Mutating a minibinder against a carrier domain-containing protein

The starting design is a helical minibinder of 81 residues that rests its first, second and fourth helices against a carrier domain-containing protein, possibly represented here by a single domain. All structures and binding effects below are computed, not measured.

Target sequence: MTQPATEPAILADLARVFDDFQGREYSGPLGSDTRFFADLGLASIDAVVLGEALQERYGRPLPFVDLMADLGRREDRDLTLGELAAFLAAHIHHEDLPRAEA

Starting design: NLARPLSPQEVLDAIEPGVFLPPFYPLAKEVVRLAGQPRDQIDQALKRRIFREVRRMTGFSEENVELLVEIVRERRKFFAK

Backbone model:
Amino acid sequence: MTQPATEPAILADLARVFDDFQGREYSGPLGSDTRFFADLGLASIDAVVLGEALQERYGRPLPFVDLMADLGRREDRDLTLGELAAFLAAHIHHEDLPRAEA
Amino acid sequence: NLARPLSPQEVLDAIEPGVFLPPFYPLAKEVVRLAGQPRDQIDQALKRRIFREVRRMTGFSEENVELLVEIVRERRKFFAK
Repeated sequence: MTQPATEPAILADLARVFDDFQGREYSGPLGSDTRFFADLGLASIDAVVLGEALQERYGRPLPFVDLMADLGRREDRDLTLGELAAFLAAHIHHEDLPRAEA
Repeated sequence: NLARPLSPQEVLDAIEPGVFLPPFYPLAKEVVRLAGQPRDQIDQALKRRIFREVRRMTGFSEENVELLVEIVRERRKFFAK
């Protein structure tokens, strides 16, 4: 029986994905309220790049087209890492996450 | 207007979230896919089609689309772990 991935576990994994973001270094904490465009300084194409990278990382197709459509209907056209984690939790399982190793 | 030479930041500013939302999200994915090919092994038919569509959507010169692809190559490196 596969166990769903939790939002906190996914958020921790996302923090590792962003750890090497050197072109747009963000010096603040990464958390549920961190905004993808406003806080991290990313462009819309970066959301597409991230979506492709996450599908490779987790080994499954993910319906990012729906997430991007929802984003485009918002007034501020931004999302938080918490919202991204919630989206991912609906679609991935615990075993999809990379092992947390030293 | 956007056919003039643009800086990397101007290219990024010009591709607002609206450019890559449906129905245009599939084109954005193809740009990312093209950027994953080594520069000396690019599928030229794919490149011609993608460049035509991006130029139609944005008004970019060919040089500005080349810059976009190079920006995406750099961005792919930051998320490929």

On the binder's first helix, Leu12, Ile15 and Phe20 meet target Ala43, Ile45 and Ser44, respectively. On its second, Tyr25, Ala28, Lys29 and Val32 cover target Val48, Val49, Glu52, Val65 and Met68. On its fourth, Arg75 pairs with target Asp46, while binder Phe78 and Phe79 lie against a hydrophobic patch around target Phe21. Each mutant is made from, and compared with, the parent sequence, meaning the best design so far. Mutations are always in the binder.

1. Problem: The binder's terminal residue, Lys81, forms a salt bridge with target Asp20. What does K81N do? Solution: Predicted affinity increases, and this mutant becomes the parent sequence. Asn81 has no lasting partner, while binder Phe78 gains contact with target Glu25. The salt bridge appears dispensable, though the contacts do not clearly explain the gain.

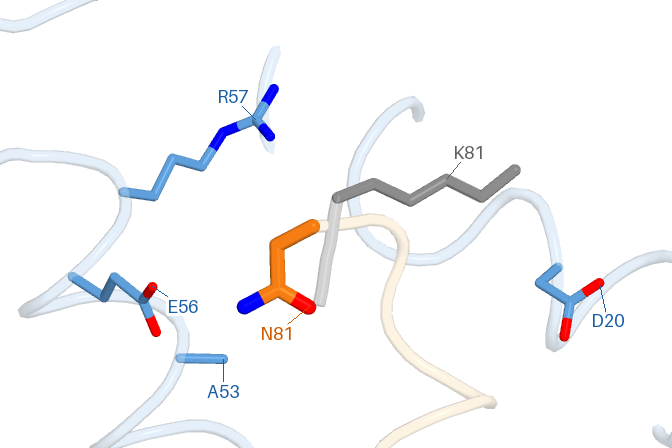
K81N is shown with the old side chain in gray, the new one in orange, and target Asp20, Ala53, Glu56 and Arg57 in blue. These views use one predicted model apiece and draw its polar contacts as dashes; the text goes by what most predictions agree on, which may be fewer bonds.

2. Problem: Arg75, on the fourth helix, lies against target Asp46 and pairs with its charge. How does R75N fare? Solution: The modelled interface deteriorates. Asn75 hydrogen-bonds to Asp46, but the salt bridge goes, as does the contact of binder Phe78 with target Glu25. A short amide is probably a poorer partner for this carboxylate than arginine.

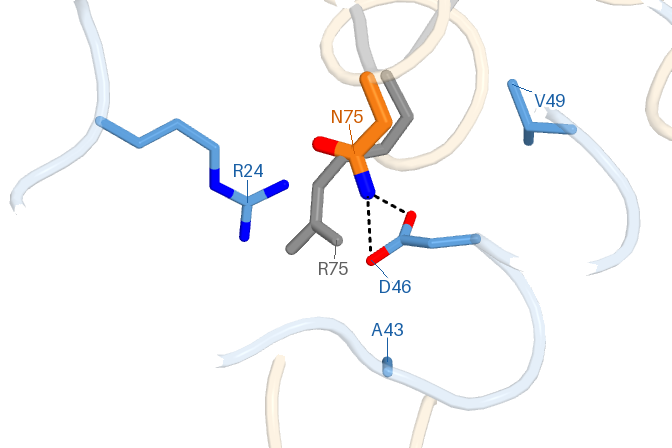
R75N is shown with target Arg24, Ala43, Asp46 and Val49.

3. Problem: Tyr25, on the second helix, sits against target Val48, Phe64, Val65 and Met68. What follows from Y25A? Solution: The calculation disfavors it. Ala25 holds none of these contacts, and binder Phe20 loses target Gly72. A methyl group is likely too small to cover the hydrophobic patch that the ring spans.

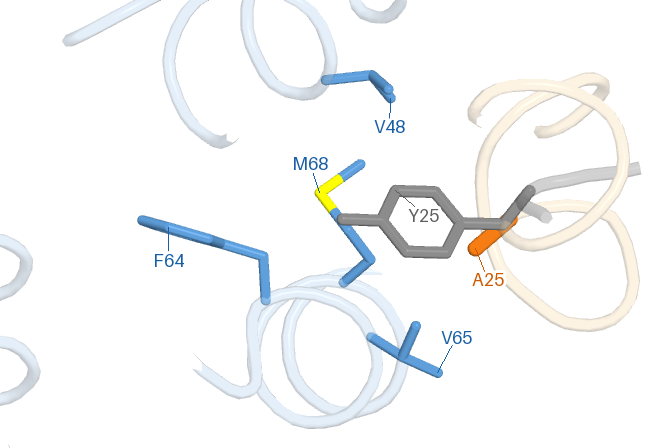
Y25A is shown with target Val48, Phe64, Val65 and Met68.

4. Problem: In the parent sequence, Phe20 touches target Phe37, Leu71 and Gly72, and Arg75 pairs with target Asp46. What does F20Y+R75E do? Solution: Predicted affinity decreases. Tyr20 leaves Phe37 but adds target Ser44, Met68 and Arg77. Glu75 forms a salt bridge with target Arg24, yet sits near the negative Asp46. Repulsion is a plausible cost, although the two mutations are not separated.

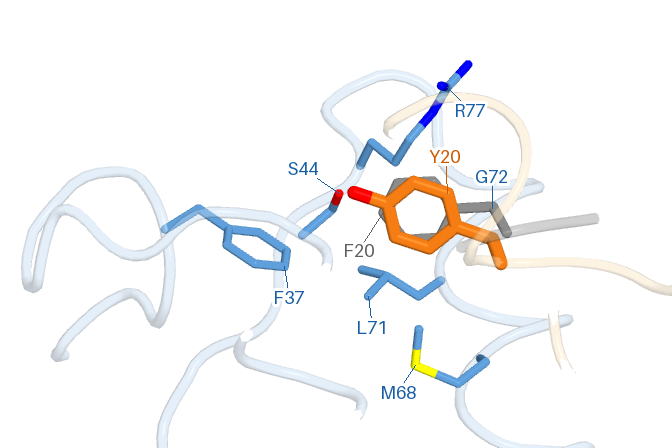
F20Y is shown with target Phe37, Ser44, Met68, Leu71, Gly72 and Arg77.

5. Problem: F20L+Y25I+F79M replaces three rings: Phe20 by target Phe37, Tyr25 by target Phe64, and Phe79 against target Val17, Phe18, Asp46, Val49 and Leu50. What happens? Solution: The modelled interface deteriorates. Leu20 moves to target Ser44 and Met68, Ile25 keeps only target Val65 and Met68, and Met79 trades Val17 and Phe18 for target Phe21. Together, these side chains may fill the hydrophobic surfaces less fully.

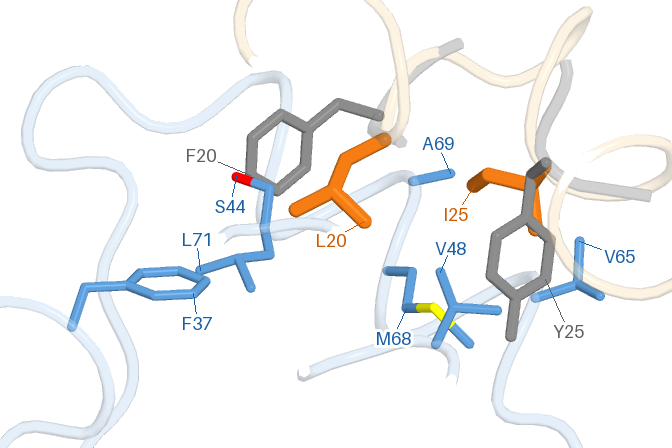
F20L+Y25I is shown with target Phe37, Ser44, Val48, Val65 and Met68.

6. Problem: Binder Ile15 rests on target Ile45, Ala28 on target Val48, and Arg75 on target Asp46. How does I15V+A28G+R75L compare? Solution: Predicted affinity decreases sharply. The binder shifts, with Val15 still on Ile45, Gly28 only grazing Val48, and Leu75 meeting Asp46 without a polar bond. Thinner packing, a helix loosened by glycine and a poorly partnered carboxylate could all contribute.

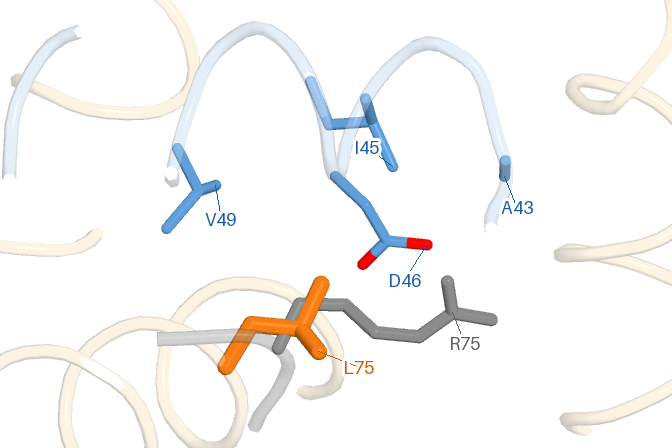
R75L is shown with target Ala43, Ile45, Asp46 and Val49.

7. Problem: On the first helix, Leu12 brushes target Ala43 and Ile45, and Glu16 hydrogen-bonds to target Ser44. Binder Arg75 pairs with target Asp46. What comes of L12R+E16R+R75Q? Solution: This mutant is disfavored by the calculation. In a shifted pose, Arg12 forms a salt bridge with Asp46 and Gln75 hydrogen-bonds to it, but Arg16 hardly reaches the target. Binder Phe20 also leaves target Phe37 and Leu71, so the losses probably outweigh the new bonds.

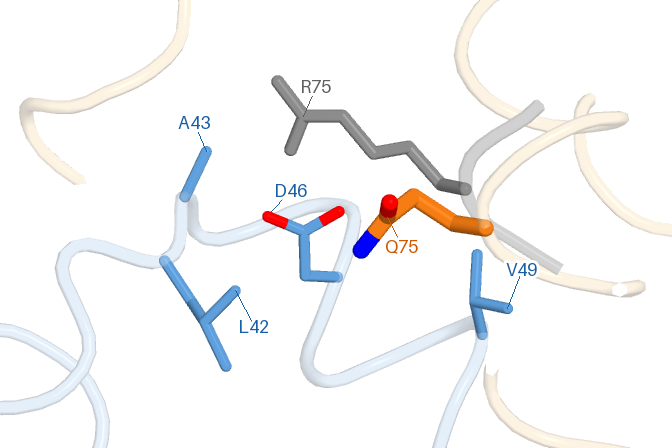
R75Q is shown with target Leu42, Ala43, Asp46 and Val49.

8. Problem: Binder Tyr25 covers the patch around target Val65, and Phe79 the one around target Phe18. What does Y25V+F79K do? Solution: The modelled interface deteriorates greatly. Val25 touches only Val65, and Lys79 leaves its patch for target Asp20, where the backbones hydrogen-bond. A new salt bridge from binder Lys29 to target Glu52 apparently cannot make up for uncovering both hydrophobic surfaces.

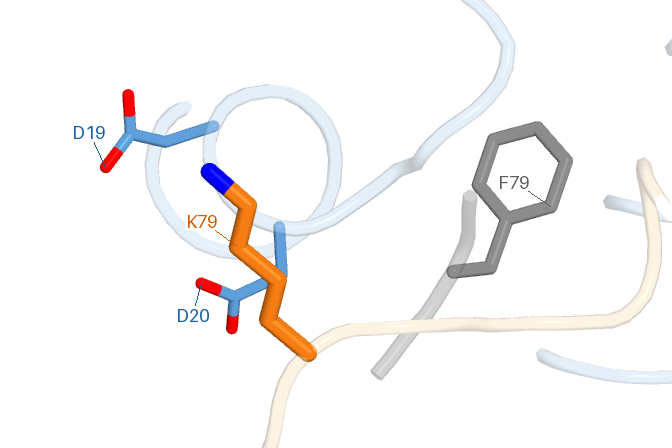
F79K is shown near target Asp19 and Asp20, with the old binder laid onto the new pose.

9. Problem: Binder Glu16 bonds to target Ser44, Phe20 lies on target Phe37, Leu71 and Gly72, and Tyr25 covers the target's Val65 patch. Where does E16R+F20L+Y25F lead? Solution: Predicted affinity decreases. Phe25 keeps all of tyrosine's partners, whereas Arg16 has no stable contact and Leu20 only skims Ser44. The cost therefore seems likelier to lie in the first helix.

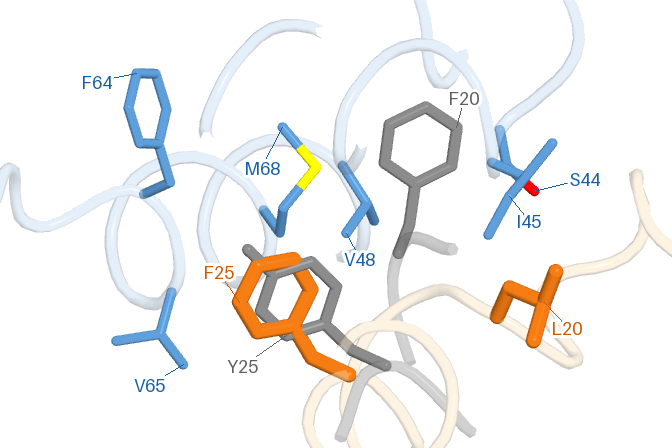
F20L+Y25F is shown near target Ser44, Val48, Phe64, Val65 and Met68, with the old binder laid onto the new pose.

10. Problem: Binder Leu12 grazes target Ala43 and Ile45, Tyr25 covers the target's Val65 patch, and fourth-helix Arg76 leans on target Val49. What about L12F+Y25G+R76H? Solution: The calculation strongly disfavors it. No reliable placement of the binder emerges, so contacts cannot explain the result. Glycine at position 25 is a reasonable suspect, since alanine there is already costly alone.

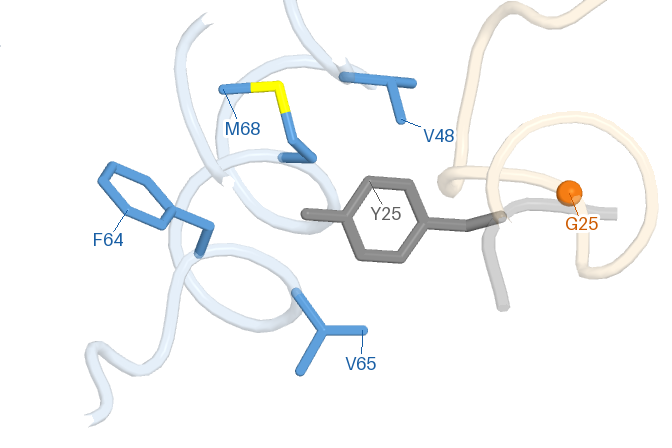
Y25G is shown with target Val48, Phe64, Val65 and Met68.

11. Problem: Binder Glu16 hydrogen-bonds to target Ser44, and Phe78 touches target Phe21 and Glu25. What is the effect of E16D+F78Y? Solution: Predicted affinity is about unchanged, and the parent sequence stays. Asp16 bonds to Ser44, including its backbone, while Tyr78 keeps Phe21 and exchanges Glu25 for target Leu42. Both conservative mutations seem to preserve the old roles.

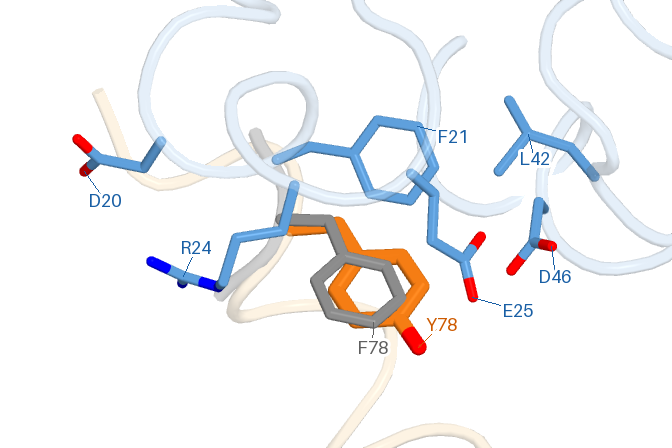
F78Y is shown with target Phe21, Glu25, Leu42 and Asp46.

12. Problem: Binder Phe20 meets target Phe37, Leu71 and Gly72, while Tyr25 meets target Val48, Phe64, Val65 and Met68. How does F20N+Y25M fare? Solution: The modelled interface deteriorates. Each new side chain touches only Met68. A small polar amide and a flexible thioether probably cannot supply the broad nonpolar surface of the rings.

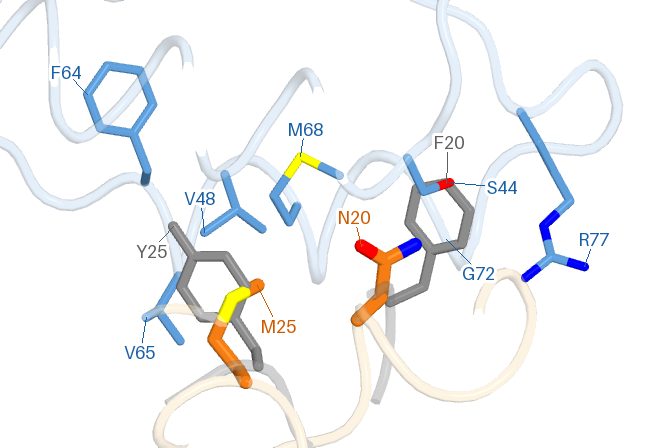
F20N+Y25M is shown with target Val48, Phe64, Val65, Met68 and Gly72.

13. Problem: Phe78, on the fourth helix, lies against target Phe21 and Glu25. What does F78L do alone? Solution: The calculation finds little difference, so the parent sequence is kept. Leu78 still touches Phe21, and binder Asn81 picks up target Val17. A nonpolar side chain seems sufficient here, with or without a ring.

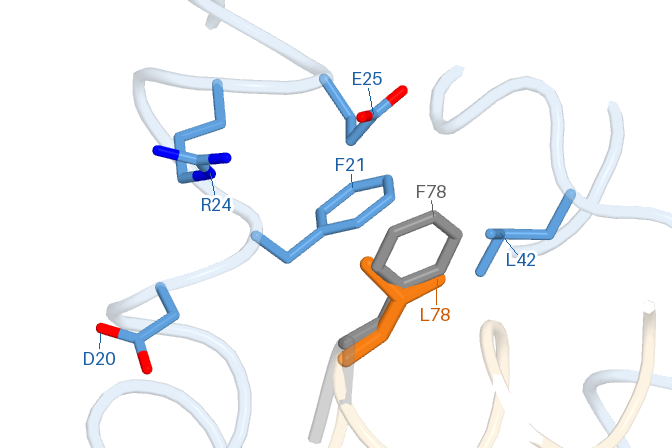
F78L is shown with target Phe21, Arg24, Glu25 and Leu42.

14. Problem: Binder Glu16 bonds to target Ser44, and second-helix Val32 nestles against target Val48, Val49 and Glu52. What follows from E16N+V32L? Solution: Predicted affinity decreases. Asn16 has a backbone hydrogen bond with Ser44, Leu32 loses Val48, and binder Lys29 gains a salt bridge to Glu52. Leucine may fit less snugly than compact valine, but either mutation could be responsible.

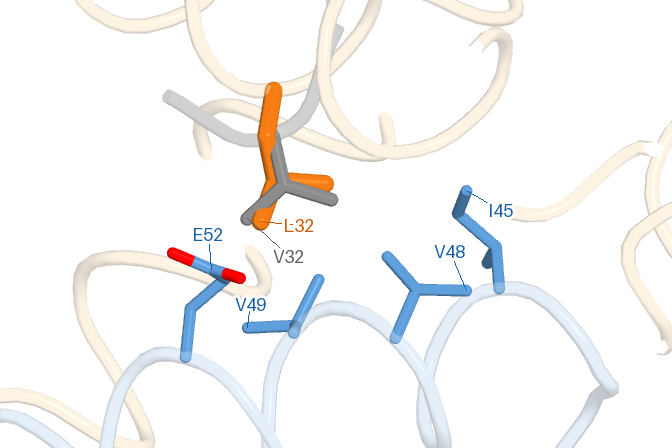
V32L is shown with target Ile45, Val48, Val49 and Glu52.

15. Problem: Binder Phe20 touches target Phe37, Leu71 and Gly72, and second-helix Lys29 lies along target Glu52. What does F20I+K29Q do? Solution: The modelled interface improves, and both mutations enter the parent sequence. Ile20 settles on target Ser44 and Met68, while Gln29 adds a hydrogen bond to Glu52. That bond may explain the gain, as lysine only rests there, though neither mutation is tested alone.

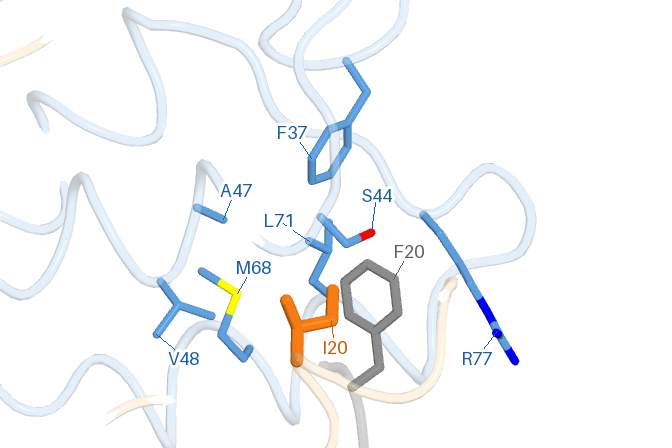
F20I is shown with target Phe37, Ser44, Met68 and Leu71.

16. Problem: Binder Tyr25 covers the patch including target Phe64, Val32 meets target Val48, Val49 and Glu52, and Phe78 touches target Phe21 and Glu25. How does Y25L+V32W+F78H compare? Solution: Predicted affinity decreases steeply. Leu25 loses Phe64, Trp32 loses Val48, and His78 keeps only Phe21. The salt bridge from binder Arg33 to Glu52 also breaks. Bulky tryptophan may disturb the seating of the second helix, compounding the loss of tyrosine.

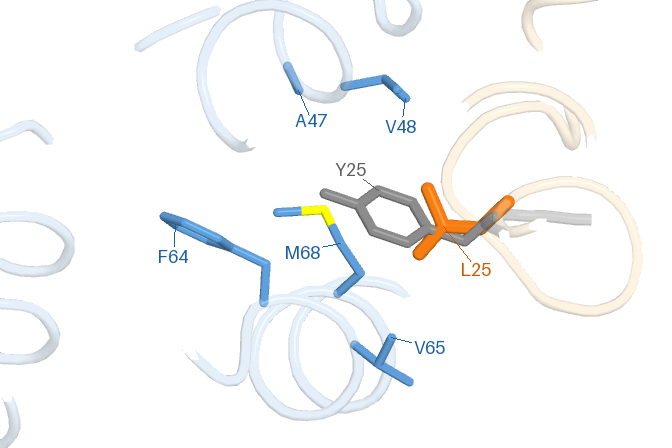
Y25L is shown with target Val48, Phe64, Val65 and Met68.

17. Problem: Binder Arg75 pairs with target Asp46, and Phe78 rests on target Phe21 and Glu25. What happens with R75D+F78D? Solution: The pair is disfavored by the calculation. Asp75 forms a salt bridge with target Arg24 but lies close to Asp46, and Asp78 makes only glancing contact. As with glutamate at position 75, like charges probably repel, here alongside lost packing.

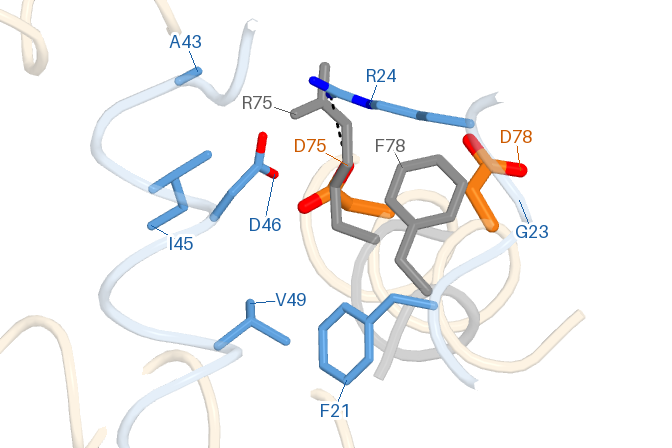
R75D+F78D is shown with target Phe21, Arg24 and Asp46.

18. Problem: Binder Glu16 bonds to target Ser44, Ile20 touches target Ser44 and Met68, and Arg75 pairs with target Asp46. What comes of E16T+I20F+R75H? Solution: Predicted affinity increases, making this the parent sequence. Thr16 keeps a hydrogen bond to Ser44, and His75 replaces the salt bridge with a hydrogen bond to Asp46. The restored Phe20 spans target Phe37, Met68, Leu71, Gly72 and Arg77, while binder Val19 gains target Val48 and Phe78 gains target Leu42 and Asp46. Broader packing with both polar partners still engaged likely helps, though no single mutation can take the credit.

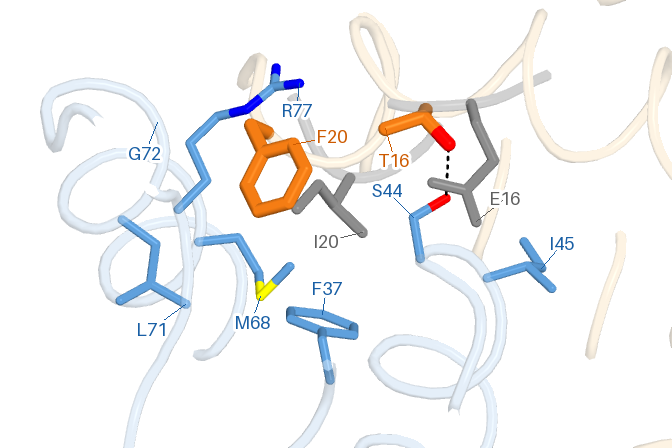
E16T+I20F is shown with target Phe37, Ser44, Met68, Leu71, Gly72 and Arg77.

19. Problem: Second-helix Arg33 forms a salt bridge with target Glu52, His75 bonds to target Asp46, and Ala80, in the binder's tail, brushes target Asp20. What does R33Y+H75K+A80M do? Solution: The modelled interface deteriorates markedly. Lys75 forms a salt bridge with Asp46 and Met80 reaches target Glu52 and Ala53, but Tyr33 finds no stable partner and binder Thr16 lets go of target Ser44. These losses plausibly outweigh the gains.

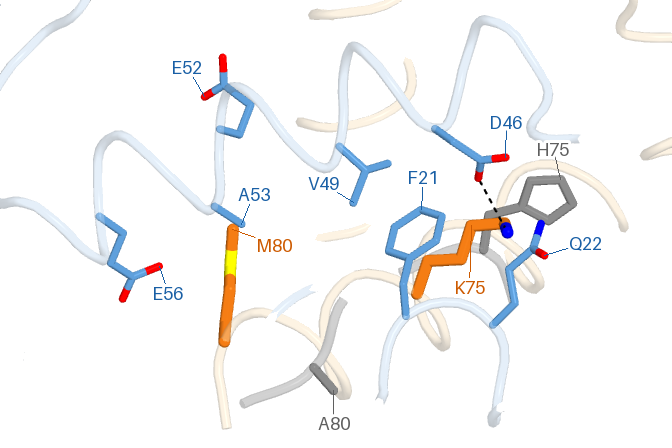
H75K+A80M is shown with target Asp46, Val49, Glu52 and Ala53.

The best of the series is mutant 18, which differs from the start by E16T+K29Q+R75H+K81N. The calculation favors it over the start by a wide margin and models its interface with confidence.

Final design: NLARPLSPQEVLDAITPGVFLPPFYPLAQEVVRLAGQPRDQIDQALKRRIFREVRRMTGFSEENVELLVEIVREHRKFFAN

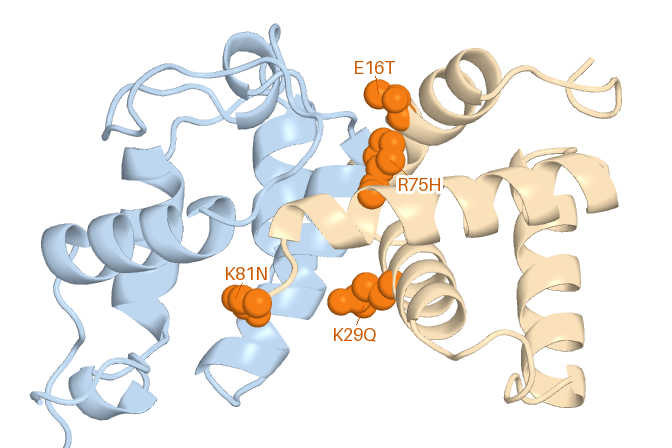
The final complex is shown with the target in pale blue, the binder in pale orange, and side chains that differ from the start as orange spheres.

What does this target want from a binder? The predictions favor broad hydrophobic cover: an aromatic ring at binder position 25 over target Val48, Phe64, Val65 and Met68, and phenylalanine at 79 against target Val17, Phe18, Val49 and Leu50. Position 20 suits phenylalanine, though isoleucine also appears in a favored mutant, and position 78 accepts phenylalanine, leucine or tyrosine. Compact binder Ala28 and Val32 suit the surface at target Val48.

Around this core, the predictions favor matched polar partners: binder Thr16 for target Ser44, binder Gln29 and Arg33 for target Glu52, and histidine or arginine at 75 for target Asp46. A terminal salt bridge appears unnecessary. They disfavor small residues at 25, asparagine or an acid at 75, arginine at 16, larger residues at 32 and lysine at 79. Most of these preferences come from combined mutations, so they are firmest at positions 25, 75, 78 and 81, where a mutation is tested alone.